The target is glutaredoxin from Lactobacillales.

Target sequence: MNEKTLYFSSLCPDTVPFKAAMERLGVTAREVDITASMRNLKEFLRLRDNEAVFTPRKEQGMVGVPCLVYGGDYIFEVSDLEERFAN

Starting nanobody, numbered sequentially along the chain: EVQLVESGGGLVQPGGSLRLSCAASGRGFTVVFMGWYRQAPGKGRELVAGILVEIDATGYADSVKGRFTISRDNAKNTLYLQMNSLRPEDTAVYYCAFIVVVLINGVDKFMLYWGQGTLVTVSS

Predicted starting complex, target first:
């Protein structure tokens, strides 16, 4: 079973609606606030630098959070959370 | 829009020092993170030093601890890297990077901006 990991920043404007959607859907994850420590930032950048899914966001100058990682899937948008986890 | 311009790179002998500067310009942004990355030939970019602005926390790569000091001037949105006791393995293009909240077309966005890079060569 793969752990769900949420990469986010408490300073990012998209965090509140994304977490609210996770709560409504009953989705929990290990939380990694990328701006709470250098260790957390380094963990996220390792993914951002190596996973091709981030390329569109990198091209737009976006950091790429919030991002829920689960079983090889990378979920960036509330609408995608709803599509994946709605019952 | 945010623009970052680095300066201060150059050629220096081992054991020498350089001070890098990065000036940020633009309107409607709040700085969240300021950092220095480097990219040696044939390698990926690595974080060298950074400041998390809200908590005023600094961090360094192990390879530079005790030799490099990151600092900032908030009034000017300027980031500095004092590099002492330089070694040949410090040779790289050094980039500053800012994570900001910036207003774009009426919407706040969480963005990562990079400078153009400044070359540091440590060689006898």
């Amino acid at each position: 079973m793969n752990e769900k990991t949420l990469y986010f920043s408490s300073l990012c404007p998209d965090t509140v609606p994304f977490k609210a959607a996770m709560e409504r859907l009953g989705v929990t994850a290990r939380e990694v606030d990328i701006t709470a420590s250098m260790r957390n930032l380094k963990e996220f950048l390792r993914l951002r630098d190596n996973e091709a899914v981030f390329t569109p966001r990198k091209e737009q100058g976006m950091v790429g959070v919030p991002c829920l990682v689960y079983g090889g899937d990378y979920i960036f948008e509330v609408s995608d959370l709803e599509e994946r986890f709605a019952n | 829009e945010v623009q970052l311009v680095e300066s201060g790179g150059g050629l220096v002998q081992p054991g020498g020092s350089l001070r890098l500067s990065c000036a940020a310009s633009g309107r409607g942004f709040t700085v969240v993170f300021m950092g220095w990355y480097r990219q040696a030939p044939g390698k990926g970019r690595e974080l060298v030093a950074g400041i998390l602005v809200e908590i005023d926390a600094t961090g360094y790569a192990d390879s530079v601890k005790g030799r490099f000091t990151i600092s900032r001037d908030n009034a000017k949105n300027t980031l500095y890297l004092q590099m002492n006791s330089l070694r040949p393995e410090d040779t790289a293009v050094y980039y500053c990077a800012f994570i900001v909240v910036v207003l774009i077309n009426g919407v706040d966005k969480f963005m990562l901006y990079w400078g153009q890079g400044t070359l540091v060569t440590v060689s006898s």

Every structure and binding effect described here is computed, and none has been measured.

## Design 1: G50V

The binder's G50, in CDR2, only grazes the target's M38. With G50V, the design scores far below the starting nanobody, which remains the incumbent, or best design so far. No reliable complex emerges. Glycine has no side chain, so a branched valine may simply not fit here.

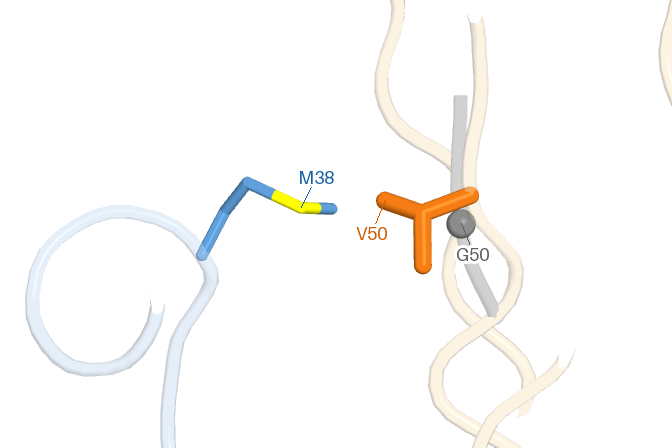
G50V near the target's M38, with the old side chain in gray, the new one in orange and target residues in blue. Only one of the repeated predictions is pictured each time, with dashes for its possible hydrogen bonds; the text counts only contacts that most of the models share.

## Design 2: F110W

F110W changes a CDR3 residue that rests against the target's S9, L11, C12, P13, V63 and V65, and shares a backbone hydrogen bond with V63. Predicted binding is sharply reduced, and the binder's placement becomes uncertain. Tryptophan's double ring is probably too large for this mostly nonpolar site.

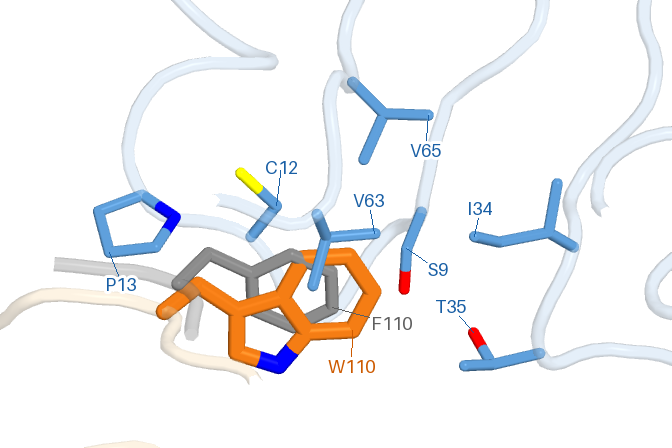
F110W with the target's S9, C12, P13, I34, T35, V63 and V65.

## Design 3: L52Y and L112Y

In CDR2, L52 lies against the target's T35, S37 and M38, while L112 in CDR3 makes a backbone hydrogen bond with the target's G61. Together, L52Y and L112Y are expected to hurt badly. The model finds no convincing arrangement. Either ring could crowd the interface, but the blame cannot be divided.

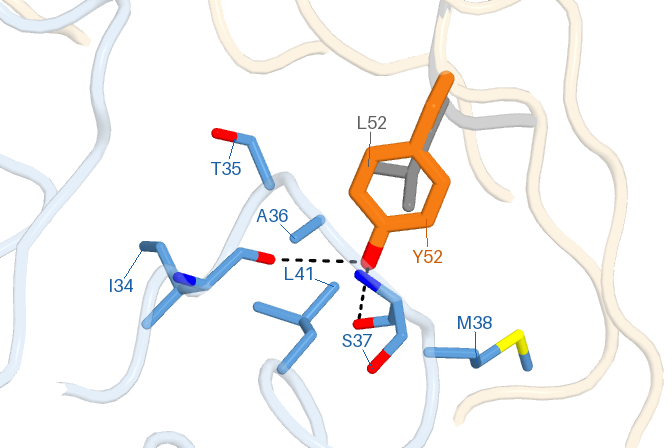
L52Y with the target's I34, T35, A36, S37, M38 and L41.

## Design 4: F110V

F110V puts a small branched side chain where the ring meets the target's S9-to-P13 loop, V63 and V65. The design scores far below the incumbent and has no dependable binding position. Valine is hydrophobic, but it likely cannot reach across the site.

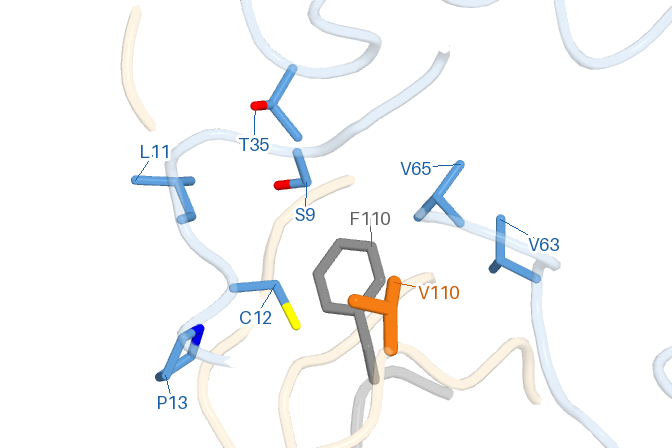
F110V with the target's S9, L11, C12, P13, T35, V63 and V65.

## Design 5: F33Y

F33Y adds a hydroxyl to a CDR1 ring that leans on the target's L41. Predicted binding is reduced. Y33 still meets L41, but the binder's F110 loses its backbone hydrogen bond to the target's V63. A polar tip may sit poorly beside leucine and nudge the binder out of place.

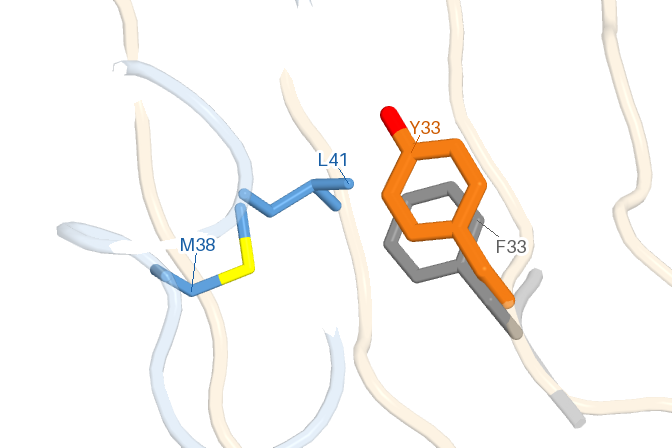
F33Y beside the target's M38 and L41.

## Design 6: V32A and L112M

V32, in CDR1, contacts the target's L11 and T35, and L112 holds the backbone bond to the target's G61. Combining V32A with L112M improves predicted binding, and both changes enter the new incumbent.

A32 now just brushes L11 and T35, M112 keeps the bond, and the binder's V101 gains contact with L11. A smaller residue at 32 may let CDR3 settle differently, though neither change is tested alone.

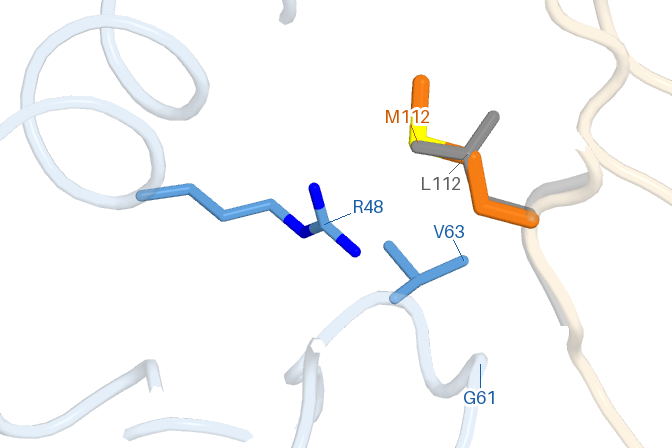
L112M with the target's R48, G61 and V63.

## Design 7: F110V

In the new incumbent, F110 covers the target's S9, L11, C12, V63 and V65, without its earlier P13 contact or hydrogen bond. Here F110V is expected to hurt severely.

V110 reaches only C12 and V63. It restores the backbone bond to V63, and the binder's D108 moves against the target's P13, yet neither compensates. Filling the site appears to matter more than that bond.

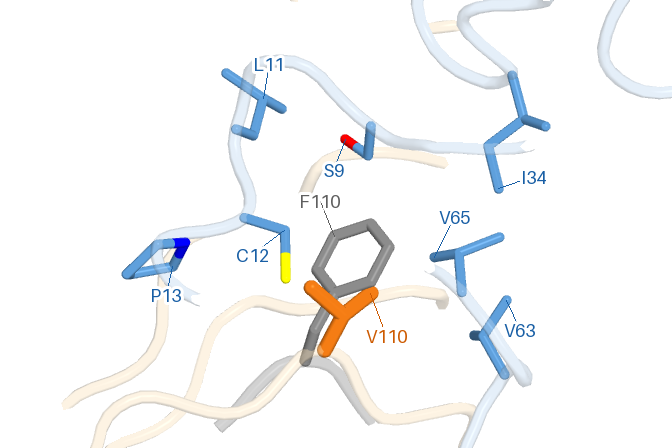
F110V with the target's S9, L11, C12, P13, I34, V63 and V65.

## Design 8: D108E

D108E lengthens an acidic CDR3 side chain that makes slight contact with the target's P13. Predicted binding is essentially unchanged, so the incumbent keeps D108. E108 sits more fully against P13, but extra contact with the same charge seems to offer little.

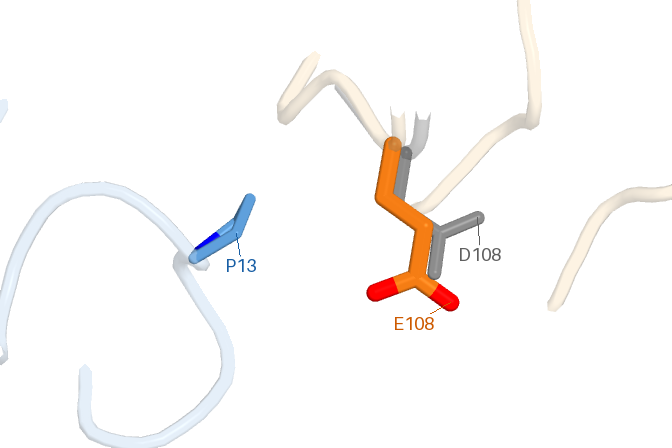
D108E next to the target's P13.

## Design 9: F33L

F33L replaces the ring lying against the target's L41 with a smaller aliphatic group. This design falls far below the incumbent in predicted binding. L33 still touches L41, so the contacts do not explain the drop. Taken with F33Y, it suggests a need for a flat, wholly nonpolar ring.

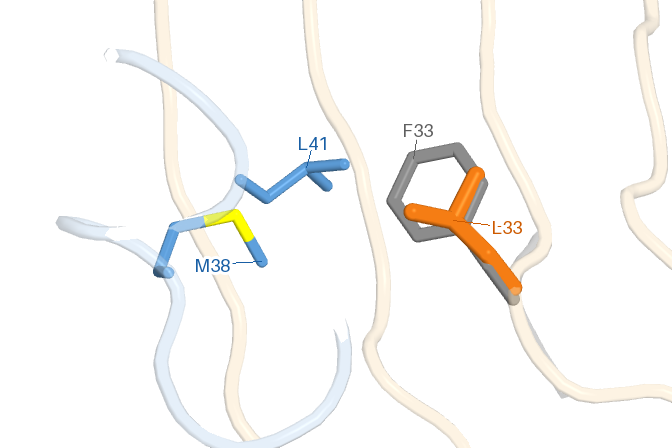
F33L beside the target's M38 and L41.

## Design 10: F33E and F110G

F33E puts an acid at the contact with the target's L41, and F110G removes the side chain spanning the target's S9, L11, C12, V63 and V65. Predicted binding is greatly reduced, with no trustworthy complex. Both changes give up hydrophobic surface, and either might be enough to cause the loss.

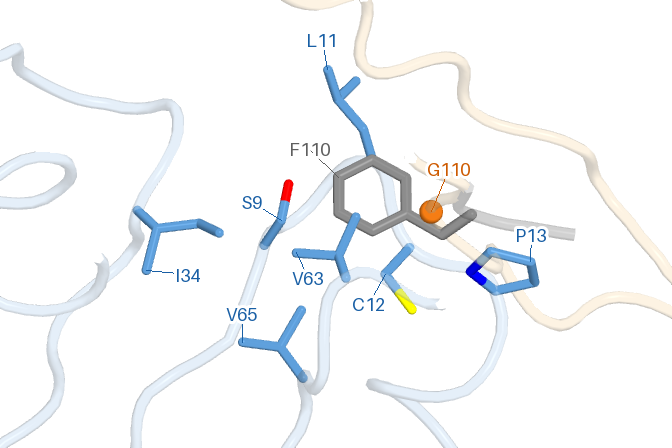
F110G, laid onto the earlier design's pose, with the target's S9, L11, C12, P13, I34, V63 and V65.

## Design 11: T58W and V101Y

T58 in CDR2 skims the target's M38, and V101 in CDR3 presses against the target's L11. With T58W and V101Y, the design scores far below the incumbent. Its position on the target is unresolved. There may be too little room for one or both large rings.

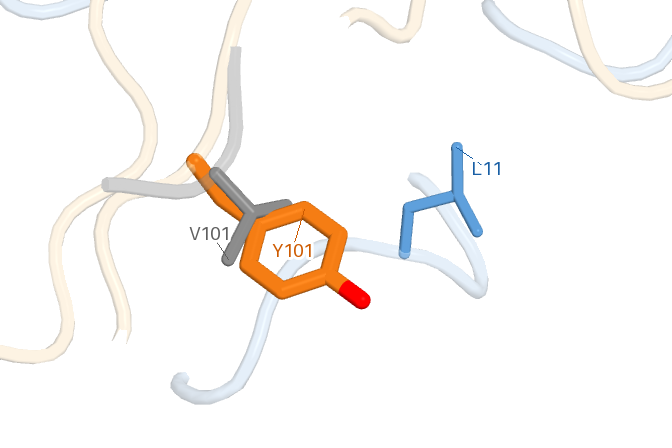
V101Y near the target's L11.

## Design 12: F110M

F110M offers a flexible, nonpolar chain in place of the ring contacting the target's S9, L11, C12, V63 and V65. The change is expected to hurt, though less than valine does.

M110 keeps those contacts except V65 and makes the backbone bond to V63, while the binder's D108 leans on the target's P13. Methionine probably fills more of the site than valine, but less than phenylalanine.

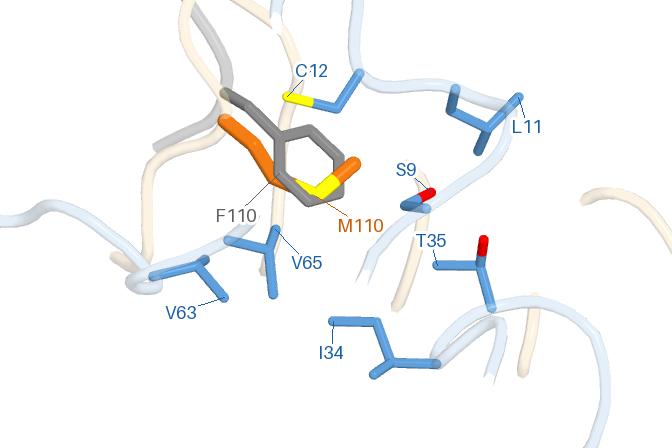
F110M with the target's S9, L11, C12, I34, T35, V63 and V65.

## Design 13: A32R and F110P

A32R enlarges a residue that lightly touches the target's L11 and T35, while F110P replaces the ring seated between the target's C12 loop and V63. Predicted binding drops steeply, and the model cannot place the binder with confidence. Arginine may crowd L11, and proline both shrinks the side chain and constrains the backbone. Their effects are not separated.

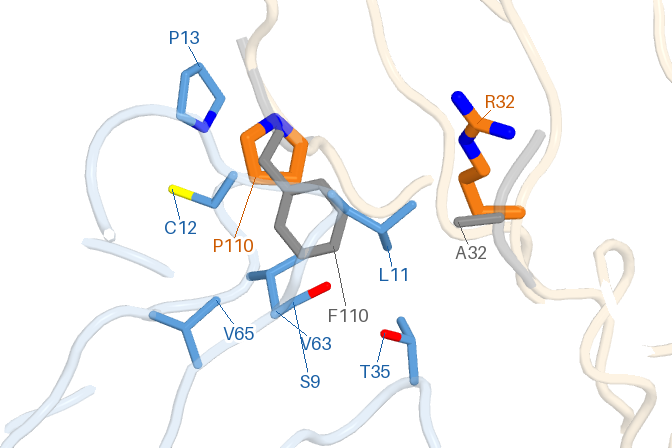
F110P and A32R with the target's S9, L11, C12, P13, T35, V63 and V65.

## Design 14: F110W

F110W is now made alongside A32 and M112, where the original ring meets the target's S9, L11, C12, V63 and V65. The design scores far below the incumbent, again without a credible complex. The site seems too tight for tryptophan in either background.

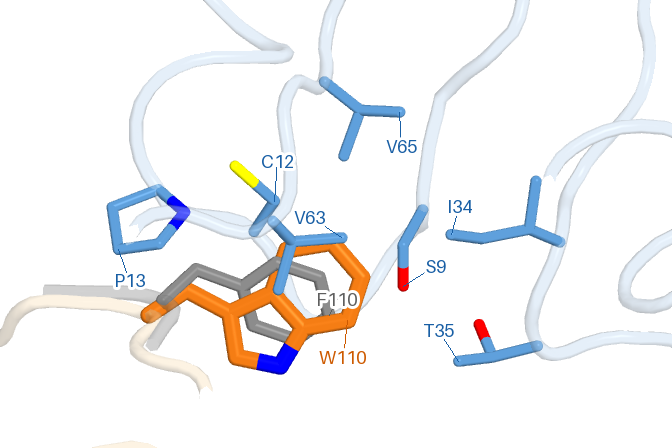
F110W with the target's S9, C12, P13, I34, T35, V63 and V65.

## Design 15: E54Q

E54, in CDR2, has only a glancing contact with the target's L11. E54Q improves predicted binding and is carried into the new incumbent. Q54 rests more firmly on L11. Glutamine is similar in size but neutral, so it probably costs less to shield from water beside a leucine.

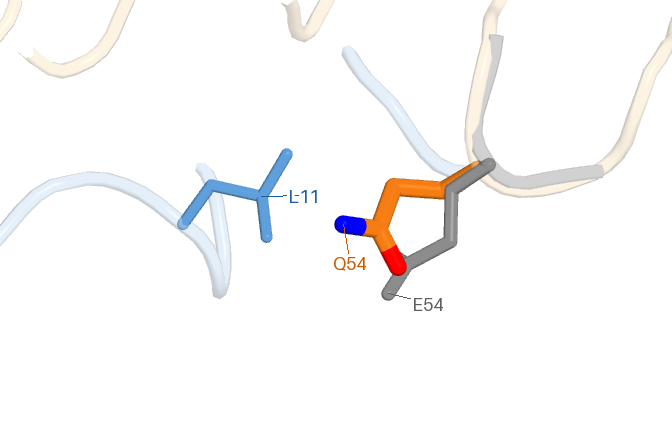
E54Q beside the target's L11.

## Design 16: D108R

D108R reverses the charge of the residue grazing the target's P13. The design scores above the incumbent and replaces it. R108 only brushes the target's L11 and P13, so the contacts explain little. Since glutamate makes no difference here, losing the negative charge or gaining a positive one may be what helps.

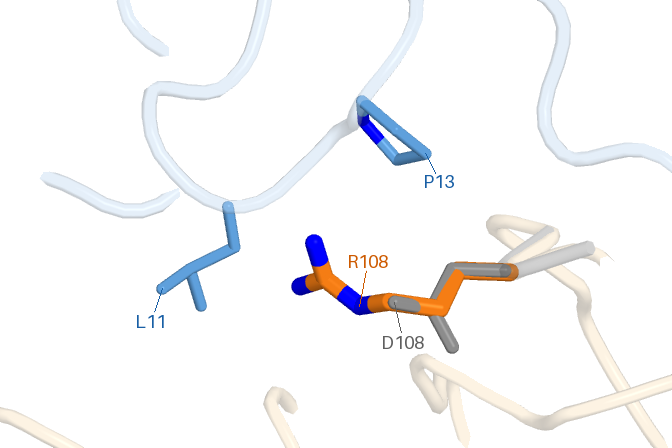
D108R near the target's L11 and P13.

## Design 17: V101G and F110T

V101G removes a side chain contacting the target's L11, and F110T puts a small polar residue at the site lined by the target's S9, L11, C12, V63 and V65. The pair is expected to hurt greatly, and no reliable binding arrangement appears. Lost hydrophobic contact is the likely cause, though each change's share is unknown.

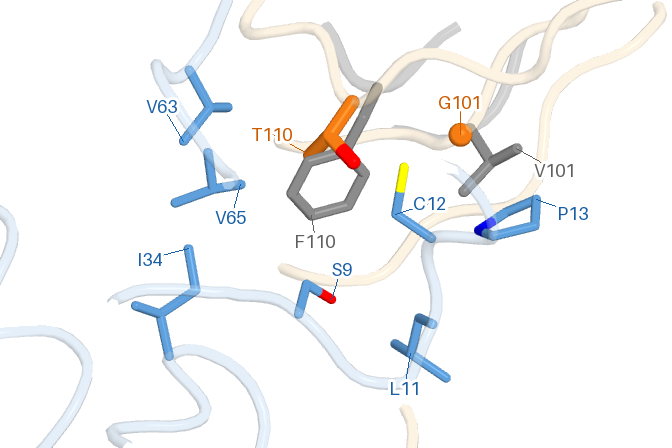
F110T and V101G with the target's S9, L11, C12, P13, I34, V63 and V65.

## Design 18: I99W

I99W enlarges a CDR3 residue that sits against the target's V63. Predicted binding is much reduced. W99 keeps V63 and also reaches the target's I34, L41 and L45, but the binder's F110 loses the target's L11. The ring may act as a wedge, gaining contacts while disturbing a more valuable fit.

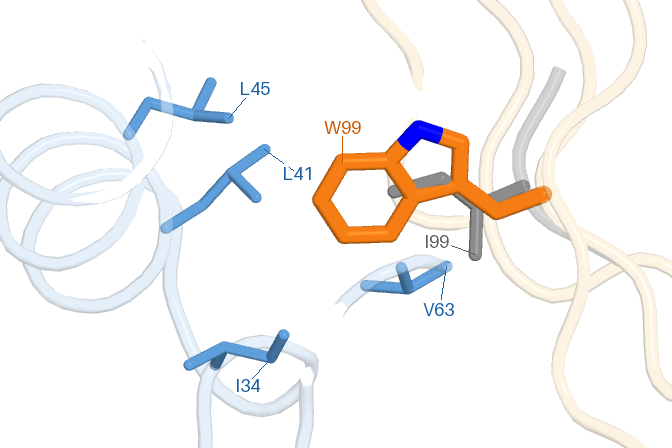
I99W with the target's I34, L41, L45 and V63.

## Design 19: G59R

G59, in CDR2, lies at the edge of the target's M38. With G59R, the design scores far below the incumbent. Both R59 and the binder's F33 now press on M38, but the neighboring framework residue Y60 loses its backbone hydrogen bond to the target's K42. The long side chain probably displaces this stretch of the binder.

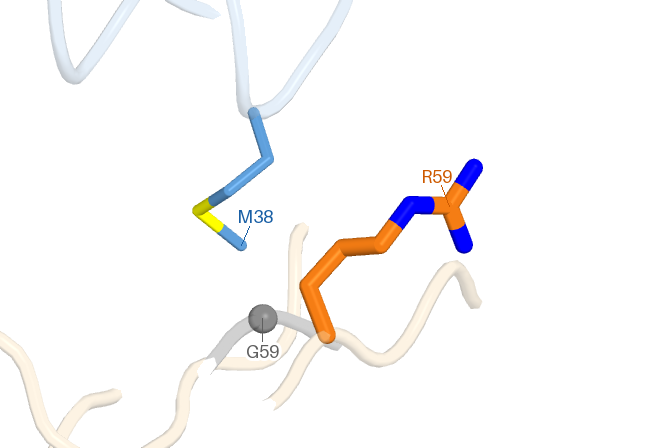
G59R beside the target's M38.

## What the target favors

The best design is design 16, which carries V32A, E54Q, D108R and L112M. Its predicted binding is far better than that of the starting nanobody, and its interface is modelled with confidence.

Final sequence: EVQLVESGGGLVQPGGSLRLSCAASGRGFTVAFMGWYRQAPGKGRELVAGILVQIDATGYADSVKGRFTISRDNAKNTLYLQMNSLRPEDTAVYYCAFIVVVLINGVRKFMMYWGQGTLVTVSS

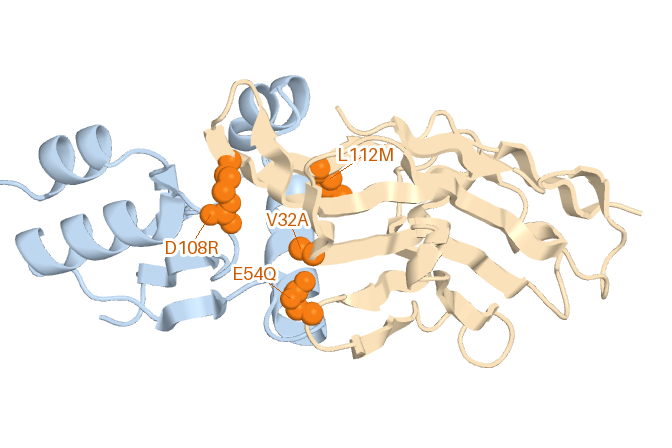
The final complex, with the target in pale blue, the binder in pale orange and side chains that differ from the start as orange spheres.

The predictions favor phenylalanine at binder position 110, against the target's S9, L11, C12, V63 and V65, and at 33, against its L41. Every replacement tried at either position is expected to hurt.

Around these rings, the model places medium-sized nonpolar binder residues: L52 on the target's T35, S37, M38 and L41, I55 on A36, I99 on V63, V101 on L11, and M111 on G61 and M62. Backbone hydrogen bonds link the binder's M112 to the target's G61, and its Y60 to K42.

Near the target's L11 and P13, the predictions prefer glutamine at 54 and arginine at 108 to the original acids. Alanine at 32 and methionine at 112 are supported only as a pair. The changes to avoid are replacing either phenylalanine, enlarging the glycines at 50 and 59 beside the target's M38, and forcing in bulky rings, as at 99, even when they add contacts.